Side-chain changes in a minibinder for a bacterial GIY-YIG protein

A loop proline, lying against the starting binder's first and third helices, is the landmark of this site on a bacterial GIY-YIG domain-containing protein. Nearby strands of the target meet the 92-residue minibinder's helices and its N-terminal loop.

Target sequence: MVQEYKGPYQYSDKVVGDWNSDEIGVYYCGYLSNGKLTVLYVGRGVGDGGIRGRLLNHLRNDYWPDVTHFGYRVCSTTKEAEDFEASEIKRLQPKYNKQGK

Starting binder: DELGEGNLSARQQLKQMVGNAKGMLKKYAHLKGKKLDEYRAILMKMFKKAETLKKDADKLALTKLVEKVLVEAAAVAEEVKAEEKARKAKNQ

Backbone model:
Amino acid sequence: MVQEYKGPYQYSDKVVGDWNSDEIGVYYCGYLSNGKLTVLYVGRGVGDGGIRGRLLNHLRNDYWPDVTHFGYRVCSTTKEAEDFEASEIKRLQPKYNKQGK
Amino acid sequence: DELGEGNLSARQQLKQMVGNAKGMLKKYAHLKGKKLDEYRAILMKMFKKAETLKKDADKLALTKLVEKVLVEAAAVAEEVKAEEKARKAKNQ
Repeated sequence: MVQEYKGPYQYSDKVVGDWNSDEIGVYYCGYLSNGKLTVLYVGRGVGDGGIRGRLLNHLRNDYWPDVTHFGYRVCSTTKEAEDFEASEIKRLQPKYNKQGK
Repeated sequence: DELGEGNLSARQQLKQMVGNAKGMLKKYAHLKGKKLDEYRAILMKMFKKAETLKKDADKLALTKLVEKVLVEAAAVAEEVKAEEKARKAKNQ
């Protein structure tokens, strides 16, 4: 079962680095507008390090200057995260997911 | 393309969008570029204006303008960073 949305949190090495979590699931990166996250990227964290590990990877390797915050939803299994990620990418059509087509 | 509950006052929405833009400027404060400096100046003027607005409609209008400029400035920052990466690769 996909858990409730948790966020927003500041998208930074300090916030993500200080986060003690191995949780797997789907995450969203973007900026805040009227208390909501305007979503620019959707991804999944399913391996070692989970959601946190993927966010650290993006902070180090991806050039997303307008991403200032993130949120996430914990999933129970890798397949649930994969399926939910695909559904959310289709629904939200995020800018940085389109770059990879 | 939004997550969470929206219901912030006009004042809170403006404060939040200014915070987004300030965060972007801080993250890329090290980048050099004339076009990026122009956007920095535009945003700094908007931040000052945000402190003086009284009517909710004016606050909401500035919020949307800051959002637009943030997105444009972010695109310019991407261009500047790509140019610096290409220059460093050529010199190695």

All structures here are modeled, and the effects on binding are estimates that no experiment has tested. Each design makes changes to the template, meaning the best binder so far, and is compared with it.

Q: Does E67→D help or hurt?

A: It is predicted to hurt badly. In the template, E67 on helix 3 lies against target Y31 and hydrogen-bonds to it. Aspartate keeps the charge but may be too short to reach, and the design has no reliable placement on the target.

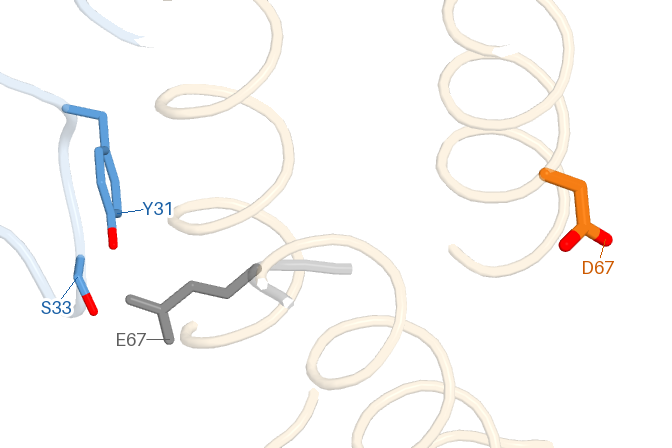
E67→D on the template's pose near target Y31 and S33, with the old side chain gray, the new one orange and target residues blue. Here and below, any dashes link polar atoms that lie close in one sampled model; only those that persist from model to model count as bonds in the text.

Q: Is the design with G6→D and M24→Y an improvement over the template?

A: No, it is a large predicted step backward. Loop residue G6 only grazes target N34 and K36, as M24 on helix 1 does target P65 and T68. Larger side chains may not fit, but the modeled complex is too uncertain to say.

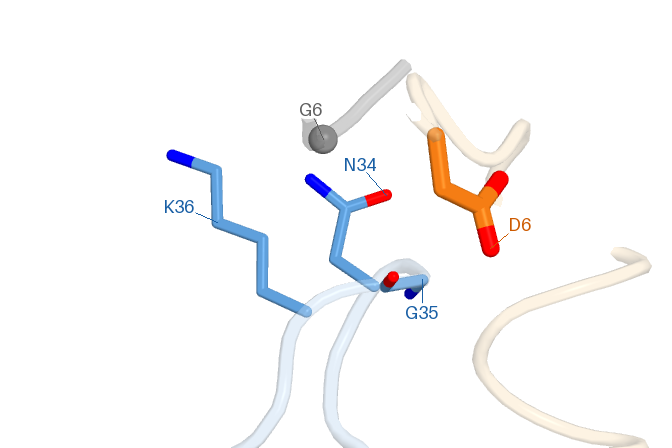
G6→D on the template's pose, beside target N34, G35 and K36.

Q: What is the likely effect of N20→E with K27→R?

A: A large loss in binding is expected. On the template's helix 1, N20 hydrogen-bonds to target T68 and the L32 backbone, and K27 to the backbone of target W64 and V67. Either change could upset these bonds, and no dependable pose emerges.

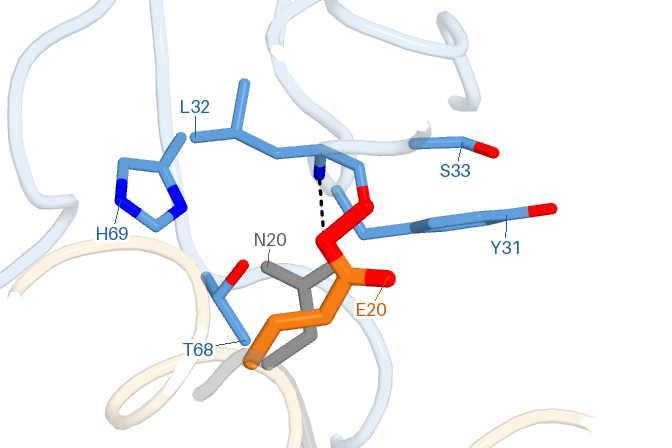
N20→E among target Y31, L32 and T68.

Q: Is binding gained or reduced with D1→N and L3→M?

A: Sharply reduced, by prediction. The template's D1 and L3 make backbone hydrogen bonds to target V39 and L37, respectively, while the leucine nestles against target Y5, Y28 and V39. Flexible methionine may suit that patch less well, though the design cannot be placed with confidence.

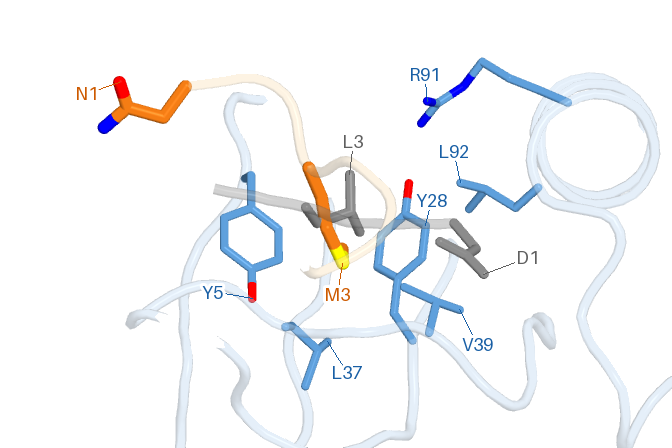
D1→N and L3→M with target Y5, Y28, L37 and V39.

Q: Does pairing D1→N with E78→I help or hurt?

A: It helps greatly in the model, and this design becomes the template. N1 keeps the backbone bond to target V39 and adds contact with L92. On helix 3, E78 touches target Y63 and P65, whereas I78 touches P65 and Y96, rings that plausibly prefer a nonpolar neighbor. Binder M24 also settles against target P65, although hydrogen bonds from N20 to target T68 and from K27 to target W64 are lost. With D1→N tolerated here, L3→M looks the likelier cause of the previous loss.

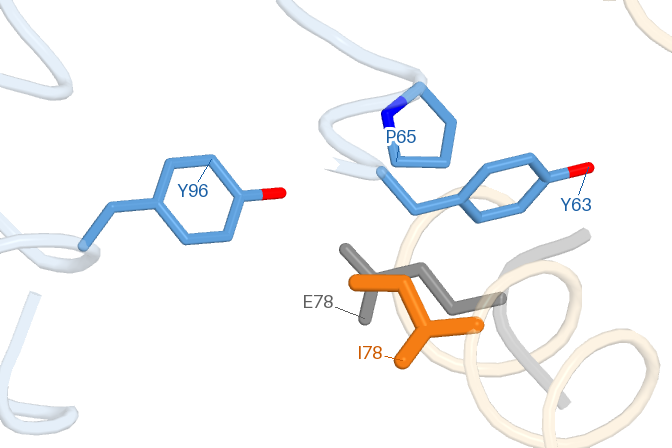
E78→I beside target Y63, P65 and Y96.

Q: Do N20→L and E67→W improve on the template?

A: No, predicted binding falls steeply, with no trustworthy pose. The template's N20 and E67 both touch target Y31, and they hydrogen-bond to the target's L32 backbone and Y31, respectively. Leucine's side chain cannot make such a bond, and tryptophan may be too bulky.

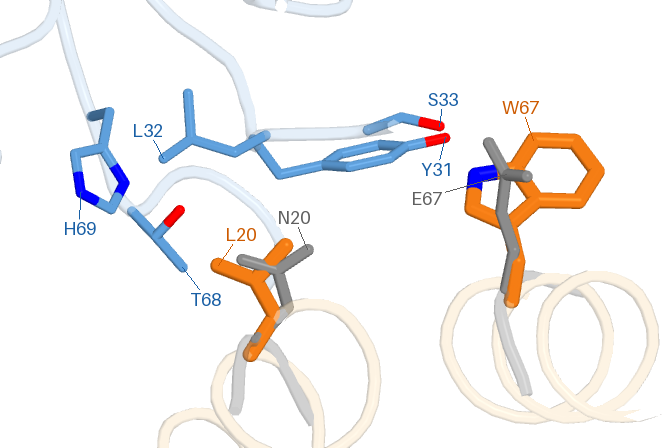
N20→L and E67→W on the template's pose, near target Y31, L32 and T68.

Q: What is the likely effect of N20→Q?

A: A gain in binding is predicted, and Q20 joins the template. Glutamine keeps the bond to the target's L32 backbone, trades contact with Y31 for L32 and T68, and restores a hydrogen bond to T68. Its extra carbon probably supplies reach while preserving an amide donor, which glutamate and leucine side chains lack.

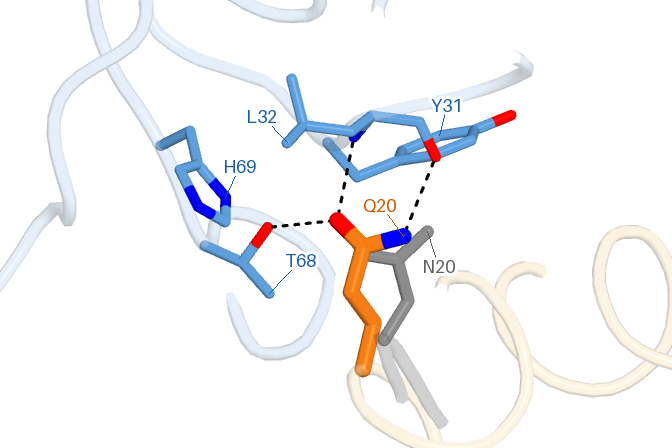
N20→Q among target Y31, L32, T68 and H69.

Q: Is binding gained or reduced with V71→D?

A: Modeled binding is greatly reduced. V71 on helix 3 rests against target Y31, while aspartate finds no lasting partner, suggesting that charge is a poor substitute for nonpolar cover here. Binder A74 and M24 also leave target P65, with M24 moving to target T68.

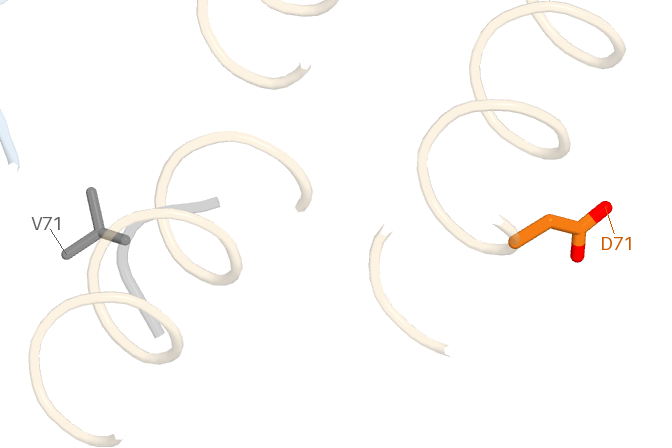
V71→D, with the template laid onto the new pose and no target residues drawn.

Q: Does E2→N help or hurt?

A: Neither, by prediction, so the template keeps E2. Asparagine still touches target K36 but exchanges the salt bridge to it for a hydrogen bond to target T38, apparently an even trade.

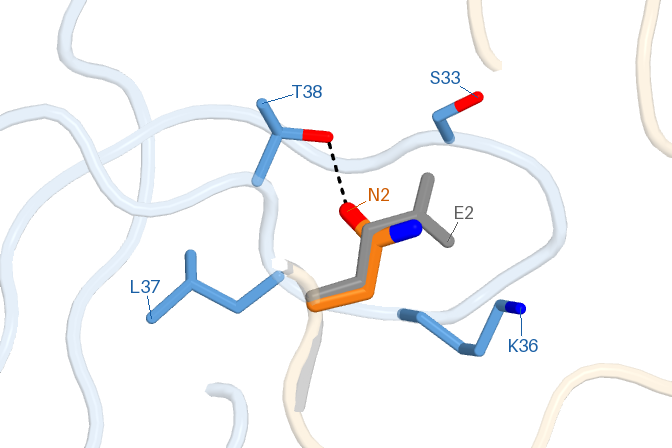
E2→N near target K36, L37 and T38.

Q: Is the design with E2→R and L3→F an improvement?

A: No, it is a major computed setback. The binder shifts, and neither new residue holds a steady contact, so the salt bridge to target K36 and the packing against target Y5, Y28 and V39 disappear. Arginine may repel the lysine, and phenylalanine may overfill the patch.

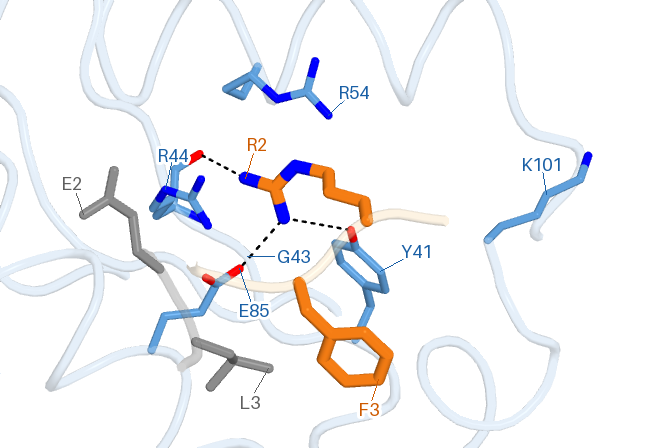
E2→R and L3→F, with the template laid onto the new pose, near target Y41, R44, R54 and E85.

Q: What is the likely effect of N1→D with E2→N?

A: No real change is expected, and the template stands. D1 loses the backbone bond to target V39 but stays against L92 and forms a salt bridge with R91. N2 again bonds to target T38. Since E2→N alone is neutral, position 1 seems to accept either residue, which points to E78→I as the source of the earlier large gain.

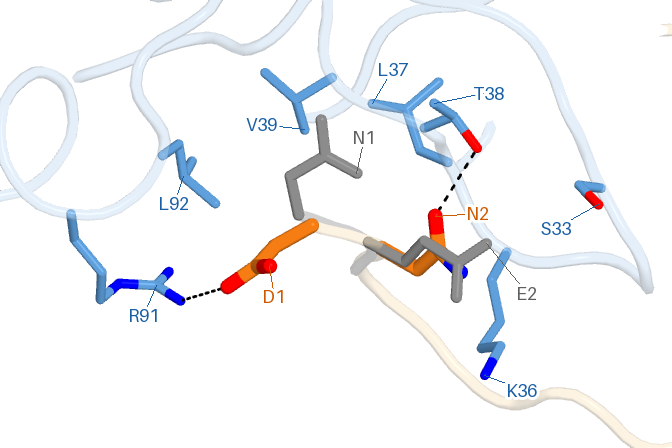
N1→D and E2→N with target K36, T38, V39, R91 and L92.

Q: Is binding gained or reduced with G6→S and A74→H?

A: Heavily reduced in the prediction, which yields no convincing pose. The small A74 on helix 3 sits against target P65 and D66, where histidine may lack room. Serine could also restrict the binder's loop near target N34 and K36, so the cause stays open.

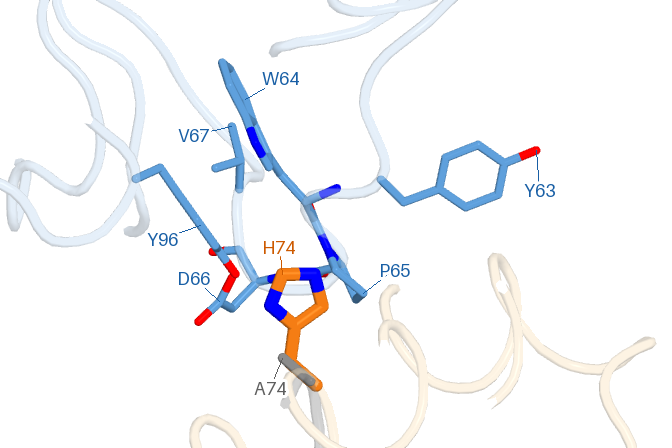
A74→H on the template's pose, beside target P65, D66 and Y96.

Q: Do L3→D and L8→K help or hurt?

A: They are predicted to hurt severely, leaving the binder's position uncertain. In the template's loop, L3 covers the hydrophobic patch around target V39, and L8 lies along target N34 and G35. Charged side chains probably replace that packing poorly.

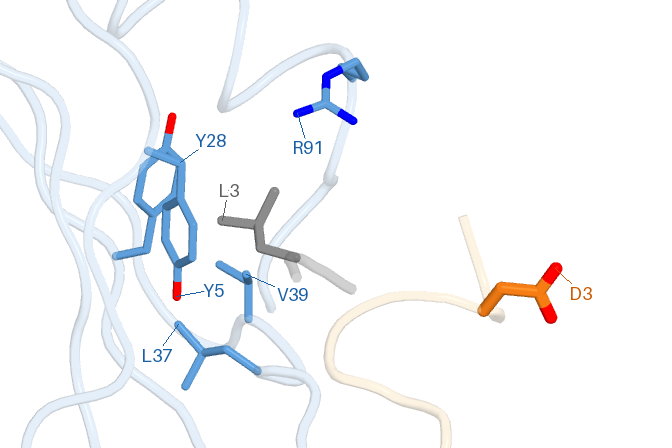
L3→D on the template's pose, near target Y5, Y28 and V39.

Q: Do N7→W and I78→Q improve on the template?

A: No, modeled binding is far worse. In the template, loop residue N7 merely brushes target N34, while I78 meets target Y63, P65 and Y96. The binder moves, and neither replacement keeps a stable contact. This fits a nonpolar preference at position 78, though the tryptophan may contribute.

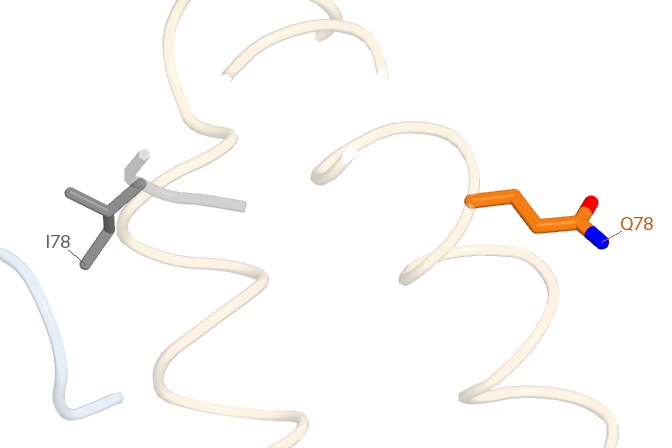
I78→Q, with the template laid onto the new pose and no target residues drawn.

Q: What is the likely effect of L70→F with A77→I?

A: A gain is predicted, and both helix 3 changes enter the template. L70 hardly reaches target D66, whereas F70 lies against both D66 and Y31. I77 touches target P65, as alanine does. The larger side chains may fill the interface better, though neither is tested alone. Binder K27 also gains a salt bridge and binder Y28 a hydrogen bond to target D62, while binder K81 leaves target Y63.

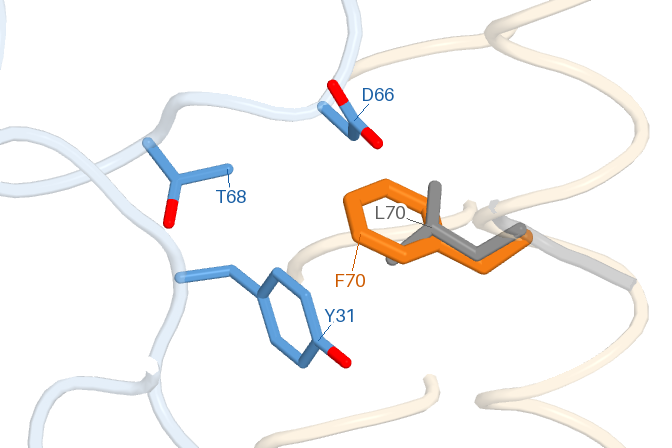
L70→F beside target Y31, D66 and T68.

Q: Is binding gained or reduced with Q16→Y?

A: Neither; predicted binding is about the same, and Q16 stays. This helix 1 glutamine touches target L32 and hydrogen-bonds to the backbone of target N34 and G35, while tyrosine makes no persistent contact. The contacts do not explain why that costs so little.

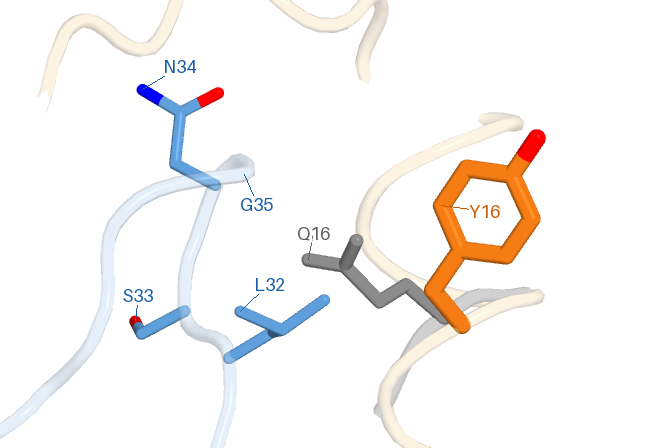
Q16→Y near target L32, N34 and G35.

Q: Do E2→Q and L3→I help or hurt?

A: Neither, in the model, so the template is unchanged. Q2 gives up the salt bridge to target K36 but hydrogen-bonds to target T38 and the S33 backbone. I3 preserves leucine's contacts and also leans on target L37, suggesting that either branched side chain fits.

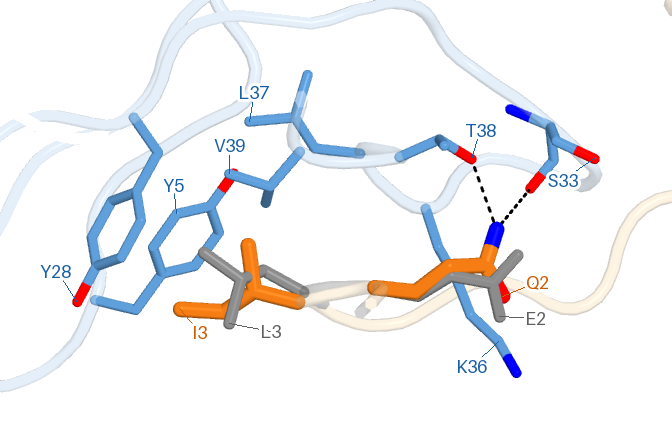
E2→Q and L3→I with target Y5, Y28, K36, T38 and V39.

The best design overall carries D1→N, N20→Q, L70→F, A77→I and E78→I. It is predicted to bind far better than the start, with a confidently modeled interface.

Final binder: NELGEGNLSARQQLKQMVGQAKGMLKKYAHLKGKKLDEYRAILMKMFKKAETLKKDADKLALTKLVEKVFVEAAAVIIEVKAEEKARKAKNQ

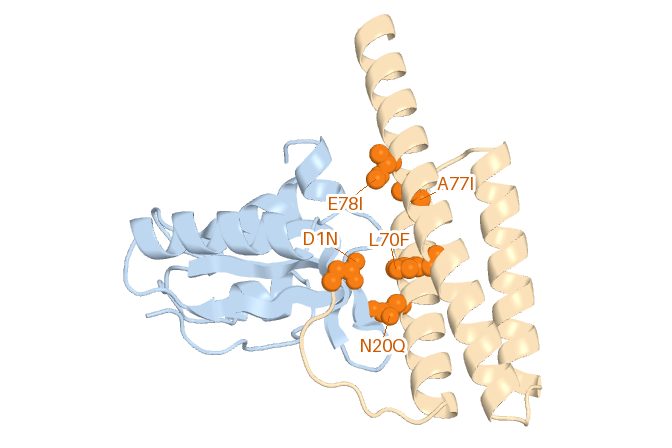
The final complex, with the target pale blue, the binder pale orange and side chains that differ from the start as orange spheres.

The predictions favor nonpolar cover for the target's rings: binder I77 and I78 around target P65, with I78 reaching Y96, and binder F70 and V71 against target Y31. They also favor polar side chains long enough to hydrogen-bond, with binder E67 reaching target Y31 and Q20 bridging target L32 and T68. In the binder's loop, leucine or isoleucine suits position 3, while positions 1 and 2 accept the acids and amides tried.

The clearest things to avoid are shortening binder E67 and putting aspartate at position 71. Paired changes argue, less directly, for keeping G6, L8 and a small residue at 74, and against a positive charge at 2, a charged or aromatic side chain at 3, or a polar one at 78.